Mutational analysis of a minibinder against a DUF7041 domain

A surface that mixes hydrocarbon with polar groups poses a double problem: a binder must cover the greasy parts while compensating any polar atoms it takes away from water. The site considered here, on a DUF7041 domain-containing protein from Nephilidae, placed leucines and isoleucines near histidines, serine and exposed backbone.

Target sequence: MSEEESFHTTSIERVLVKILLFWRANPEIWFSQMESQFVLAGITMEITKFHHVVSIIQPEELGIVGGIILNPPAVKPYAALRTRLCSQYAETEQ

Starting binder, 93 residues: NALRRLIRRYKRKMLKYFIRYRKAFRRMLRYHGRGGLGGEEEDDLLEAELEDGEEEEDDVLAEQADPDEAYLIRFRQFTRYFRRWLAARRAAQ

Folding the sequences together gives this model.
Amino acid sequence: MSEEESFHTTSIERVLVKILLFWRANPEIWFSQMESQFVLAGITMEITKFHHVVSIIQPEELGIVGGIILNPPAVKPYAALRTRLCSQYAETEQ
Amino acid sequence: NALRRLIRRYKRKMLKYFIRYRKAFRRMLRYHGRGGLGGEEEDDLLEAELEDGEEEEDDVLAEQADPDEAYLIRFRQFTRYFRRWLAARRAAQ
Repeated sequence: MSEEESFHTTSIERVLVKILLFWRANPEIWFSQMESQFVLAGITMEITKFHHVVSIIQPEELGIVGGIILNPPAVKPYAALRTRLCSQYAETEQ
Repeated sequence: NALRRLIRRYKRKMLKYFIRYRKAFRRMLRYHGRGGLGGEEEDDLLEAELEDGEEEEDDVLAEQADPDEAYLIRFRQFTRYFRRWLAARRAAQ
């Protein structure tokens, strides 16, 4: 029953999961945290940032950015993802 | 019906290759000495759950490619089934 039994789940990991779910309510904060992690990891290129974001997006939500994922712009594909996701959820920030 | 089964099959394939893409991308980051994403144990469990015993030519290519190429091959597999899943859903409307 408990394939994801909490033997390996800690309070820190649960906070990280909540932060990822929280980006739907406040995507600007989520992307700010992601960008801090890019700095710490030395990730600077747009295409690398693009794949970083795509690789952690929940598959059920691919409809919001599916057009960008299937046809990424040649220039600044990460910026396109960030703009699309932030504009999608902007009203929930109020 | 047959169309609903096809939609489910393509969604399952899409998810299978999304997980493989994520794993391959993490491997590429590690190859270049960059920090990991976390969640590798969860992805191993998801990959096992999504295993269907079917192999493609791109599976062989991705397993033999260097890290810079492997995740791009997996991304191609993922987007291929993403397109197919969307097309099947449109056909069902």

All structures and outcomes were computed, so each verdict reflects a predicted interface and not a measured affinity. Each step mutated the working design, the best binder so far, and was compared with it.

1. E42→Y altered a glutamate in binder helix 2 that had no steady target contact. Predicted affinity was essentially unchanged, and the mutation was dropped. The tyrosine only grazed target I12, probably burying too little surface to matter.

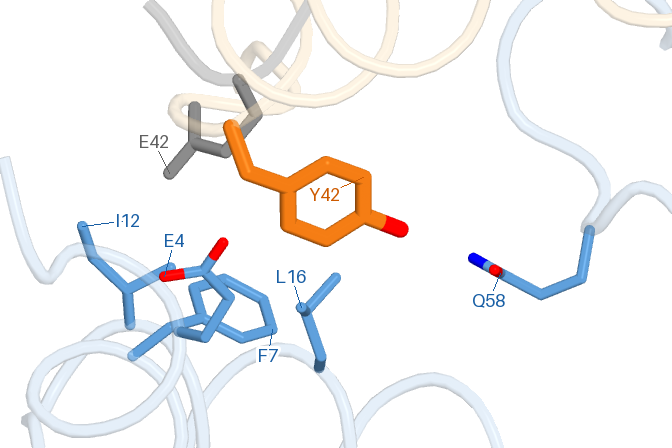
E42→Y near target I12, L16 and Q58, with the old side chain gray, the new one orange and target residues blue. Here and below, any dashes link polar atoms that lie close in one sampled model; the discussion ignores those that don't recur across predictions.

2. R34→Q replaced a binder loop arginine that lightly touched target A41, G42 and I43. Predicted affinity held level, so arginine stayed. Glutamine made the same faint contacts, suggesting that the charge contributed little.

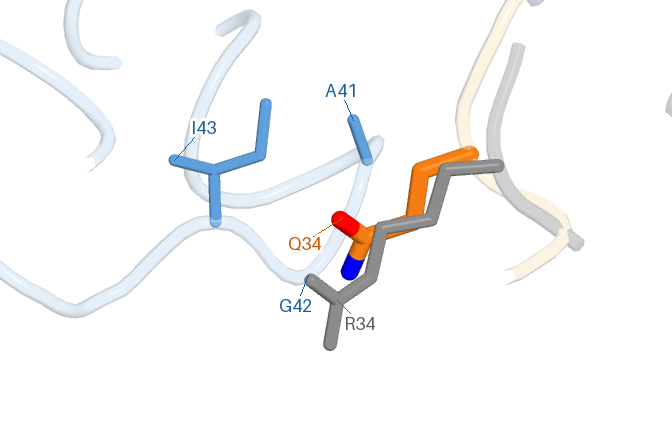
R34→Q beside target A41, G42 and I43, with the old binder laid onto the new pose.

3. R34→L exchanged the same arginine, with its slight hold on target A41, G42 and I43, for leucine. Predicted affinity increased, and this became the working design. Leucine packed against target G42 and I43, and binder G35 gained a backbone-to-backbone hydrogen bond with target A41. A nonpolar side chain probably suited this small nonpolar patch better than arginine or glutamine, settling the loop against it.

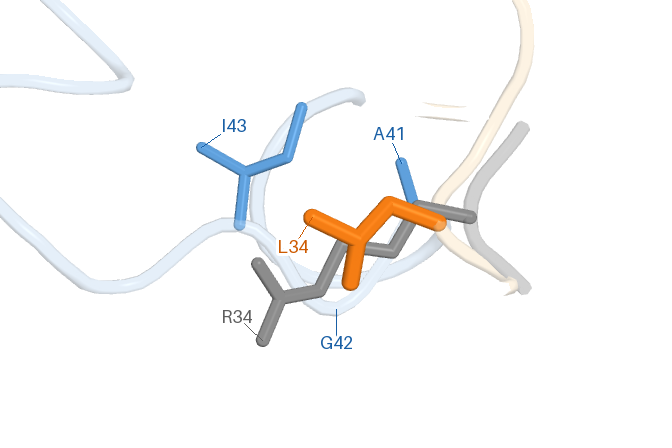
R34→L beside target A41, G42 and I43.

4. Y21→F removed the hydroxyl from a binder helix 1 tyrosine that hydrogen-bonded to both the side chain and backbone of target H51, and packed against H51, V54 and S55. Predicted affinity decreased sharply, and tyrosine was kept. Phenylalanine preserved the packing but made neither bond, and the binder's G35 bond also disappeared. The ring alone apparently covered polar groups without offering them a partner.

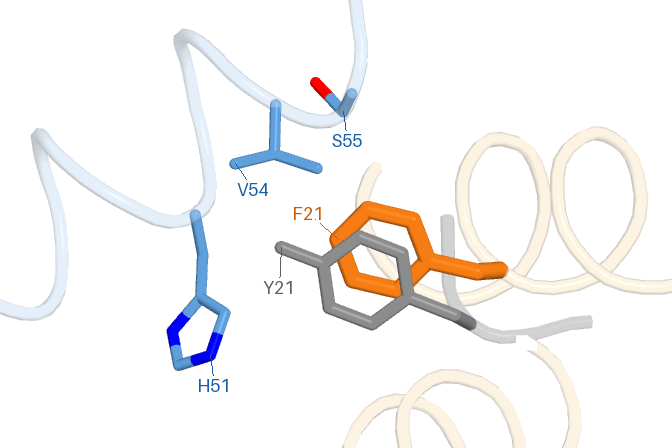
Y21→F with target H51, V54 and S55.

5. G38→E added an acidic side chain at a binder loop position without steady target contact. With predicted affinity about the same, it was not adopted. The glutamate found no lasting partner either, and new packing between binder F18 and target I57 brought no evident benefit.

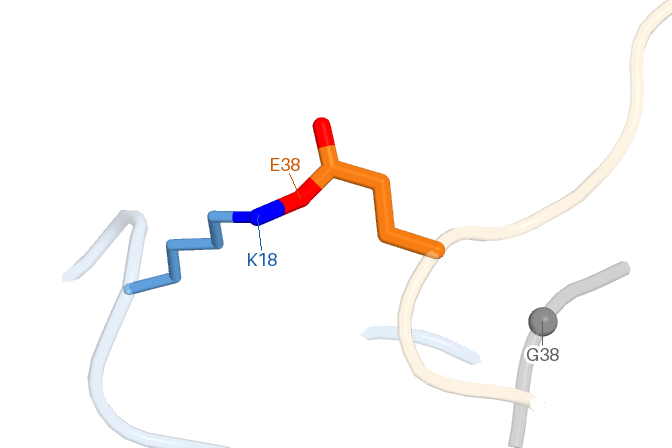
G38→E near target K18.

6. Y21→F + R22→K changed the tyrosine bonded to target H51 and the neighboring arginine, which packed against target S55 and hydrogen-bonded to its backbone. Predicted affinity decreased, and both mutations were discarded. The new side chains kept the packing but lost those hydrogen bonds, and the binder's G35 bond was lost too. Given step 4, the missing hydroxyl could have accounted for the decline by itself.

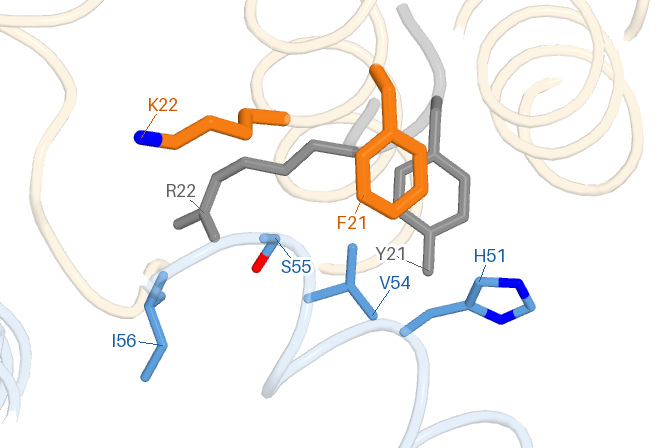
Y21→F + R22→K with target H51, V54, S55 and I56.

7. R22→K + L45→A replaced the arginine bonded to target S55 and a helix 2 leucine with no steady target contact. The pair decreased predicted affinity and was set aside. Lysine touched S55 without bonding, and the alanine made no steady contact. Binder F25 also lost its packing with target T48, and binder G35 its bond. Arginine's longer reach and broad guanidinium group may have mattered, but so may leucine's support of the binder's fold.

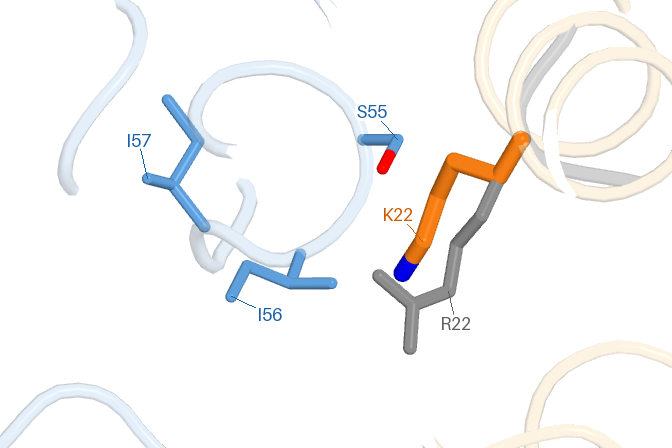
R22→K near target S55, I56 and I57, with the old binder laid onto the new pose.

8. L72→Y + F82→S changed binder helix 4, where L72 brushed target H51 and F82 lay against target L62, G66, I69 and L70. A large decrease in predicted affinity left the working design in place. The variant had no reliable binding pose, so its contacts could not be read. Replacing a large hydrophobic ring with a small polar group was a plausible cause, although the tyrosine may have contributed.

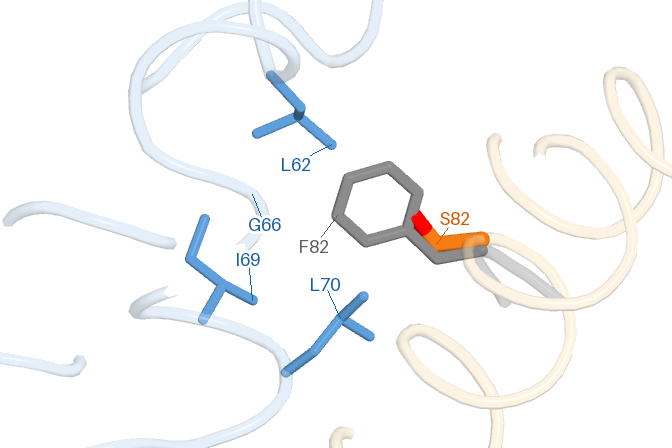
F82→S by target L62, G66, I69 and L70, with the variant laid onto the earlier design's pose.

9. F82→R substituted arginine for the ring that covered target L62, G66, I69 and L70. Predicted affinity decreased steeply, so phenylalanine remained. Arginine reached L62 and L70 but no longer packed against G66 or I69. Glycine's lack of a side chain leaves room among bulky neighbors, which a flat, nonpolar ring probably filled better than a flexible, charged chain.

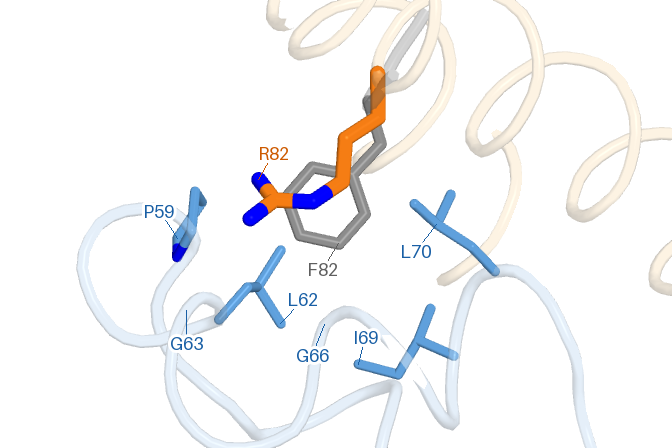
F82→R among target P59, L62, G63, G66, I69 and L70.

10. D44→A + T79→Q changed a helix 2 aspartate without steady target contact and a helix 4 threonine that rested on target L70. The result was an increase in predicted affinity, and both mutations entered the working design. Glutamine kept the packing and added hydrogen bonds to the backbone of target I69 and L70, while the alanine stayed clear of the target. The longer amide side chain offered the likelier explanation, but neither mutation was tested alone, and alanine may have stabilized its helix.

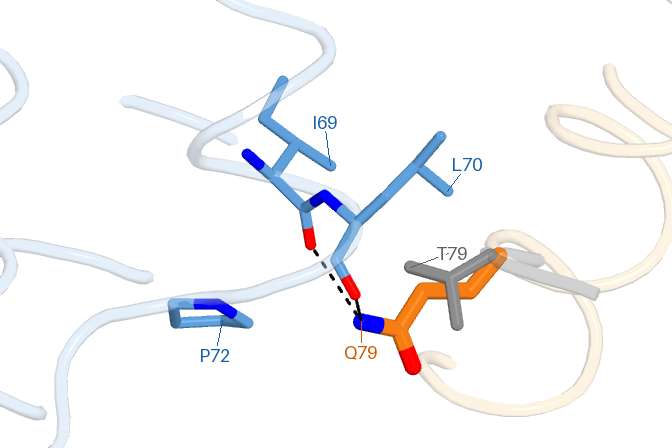
T79→Q with target I69, L70 and P72.

11. L46→M replaced a helix 2 leucine that packed against target I12. No appreciable change in predicted affinity followed, and leucine was retained. Methionine made no steady contact, which suggested that this outlying interaction was dispensable.

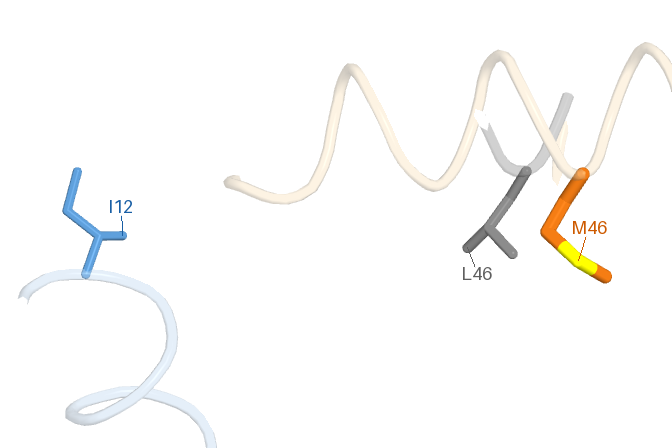
L46→M near target I12.

12. Y21→F + R22→K was applied to the updated working design, again altering the residues bonded to target H51 and S55. Predicted affinity decreased greatly, and the pair was rejected. This time lysine kept the bond to S55, but the bonds to H51 vanished, along with those from binder G35 to target A41 and binder Q79 to target L70. The pattern again pointed to the tyrosine hydroxyl and showed that lysine could sometimes reach the S55 backbone.

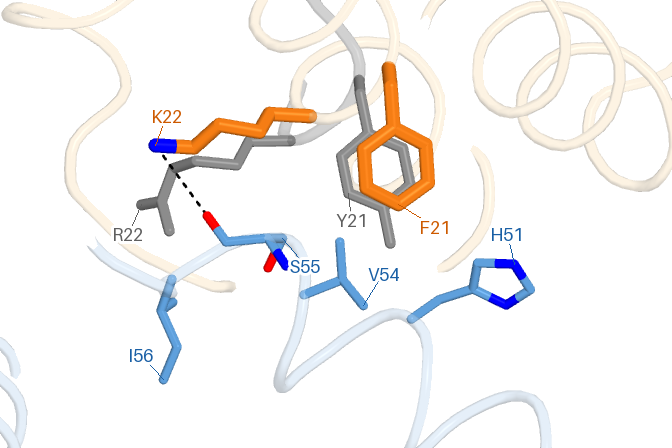
Y21→F + R22→K beside target H51, V54, S55 and I56.

13. K23→M removed a charge from a helix 1 position that had no steady target contact. Predicted affinity barely moved, and the working design stood. Methionine also stayed away from the target, presumably leaving the interface indifferent to the exchange.

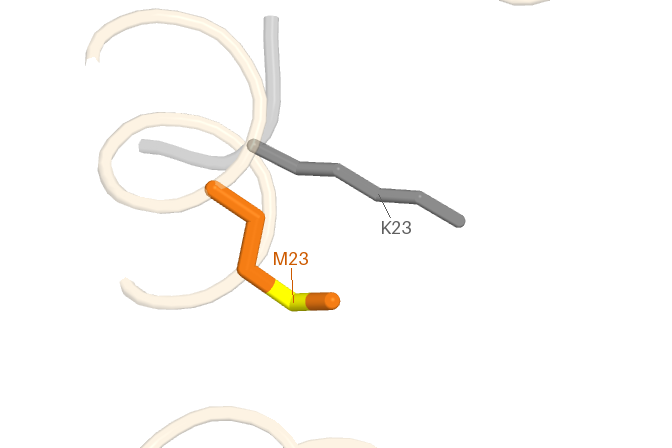
K23→M, with no target residue close enough to draw.

14. I19→V + M28→Y changed two helix 1 residues, neither in steady contact with the target. The variant had about the same predicted affinity and was not carried forward. Valine remained out of contact, whereas tyrosine hydrogen-bonded to target T48. That bond may merely have replaced one to water.

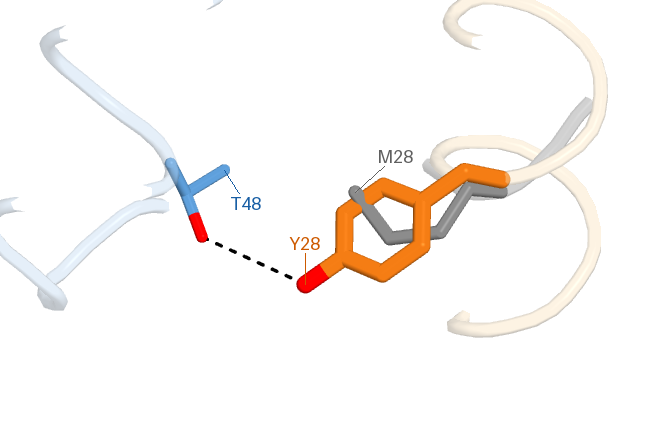
M28→Y near target T48.

15. I19→V alone shortened the isoleucine that lacked a steady target partner. Predicted affinity was again level, so isoleucine stayed. Valine gained no contact, and its neutrality made it unlikely that it had hidden a benefit from the tyrosine in step 14.

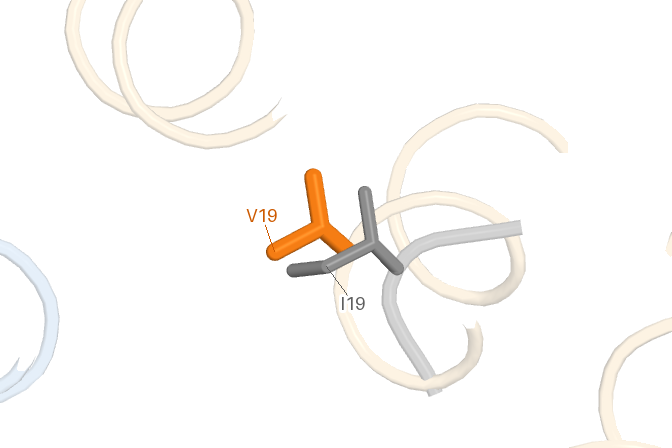
I19→V, with no target residue near enough to show.

16. F25→Q replaced a helix 1 ring that packed against target T48, H51 and H52. The mutation decreased predicted affinity and was not kept. Glutamine touched target H51 and hydrogen-bonded to its backbone and to target S55, but lost T48 and H52, while binder G35 lost its bond. The new polar contacts apparently did not repay the loss of broad aromatic packing.

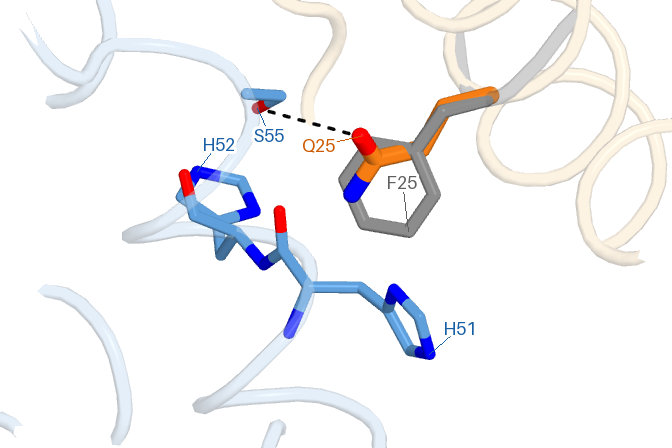
F25→Q with target H51, H52 and S55, with the old binder laid onto the new pose.

17. R22→K + G36→T changed the arginine bonded to target S55 and a loop glycine that grazed target H52. Predicted affinity decreased, and neither mutation was retained. The pose shifted, lysine touched S55 without bonding, threonine brushed target L16, and binder G35 lost its bond. Branched threonine may have restricted a loop that needed glycine's flexibility, but its effect could not be separated from that of lysine.

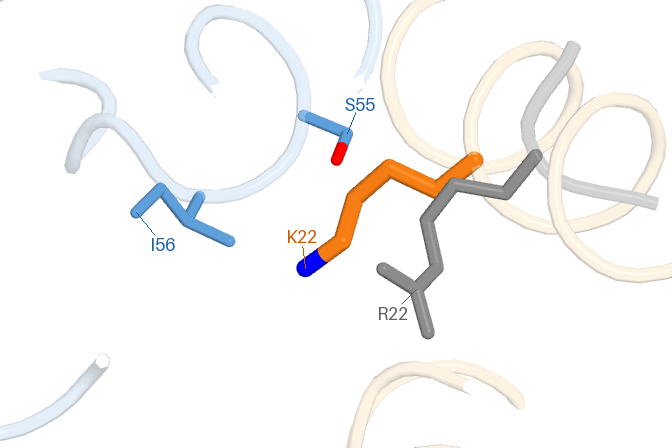
R22→K near target S55 and I56.

The best design was the one from step 10, carrying R34→L + D44→A + T79→Q. Its predicted affinity exceeded that of the starting binder, and its interface was modelled with confidence.

Final binder: NALRRLIRRYKRKMLKYFIRYRKAFRRMLRYHGLGGLGGEEEDALLEAELEDGEEEEDDVLAEQADPDEAYLIRFRQFQRYFRRWLAARRAAQ

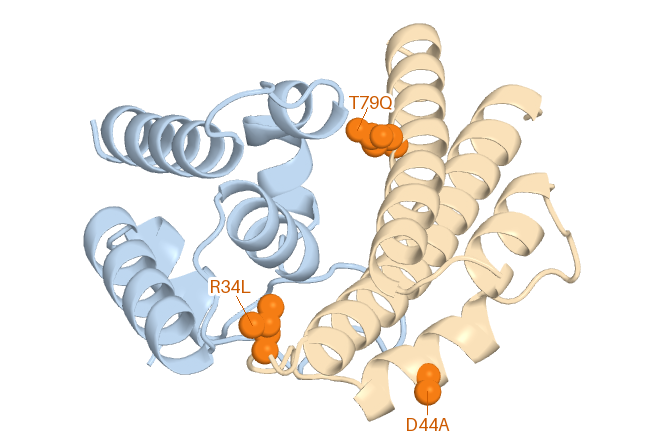
The final complex, with the target pale blue, the binder pale orange and side chains that differ from the start as orange spheres.

The predictions favored three aromatic anchors on the binder: Y21, with its hydroxyl bonded to target H51; F25 across target T48, H51 and H52; and F82 on the hydrophobic patch around target G66. Binder F18, Y71, F75 and R83 also lined the interface but were never mutated. Around the anchors, the predictions favored nonpolar L34 against target G42 and I43. Less certainly, because they were varied only in combination, they favored long hydrogen-bond donors directed at target backbone: binder R22 at S55, and binder Q79 at I69 and L70.

The changes to avoid were removing the Y21 hydroxyl and replacing F25 or F82 with polar or charged side chains. Loss of the bond between binder G35 and target A41 accompanied most decreases in predicted affinity, though it may have been a symptom rather than a cause. Mutations at binder positions 19, 23, 28, 38, 42 and 46 offered no clear gain.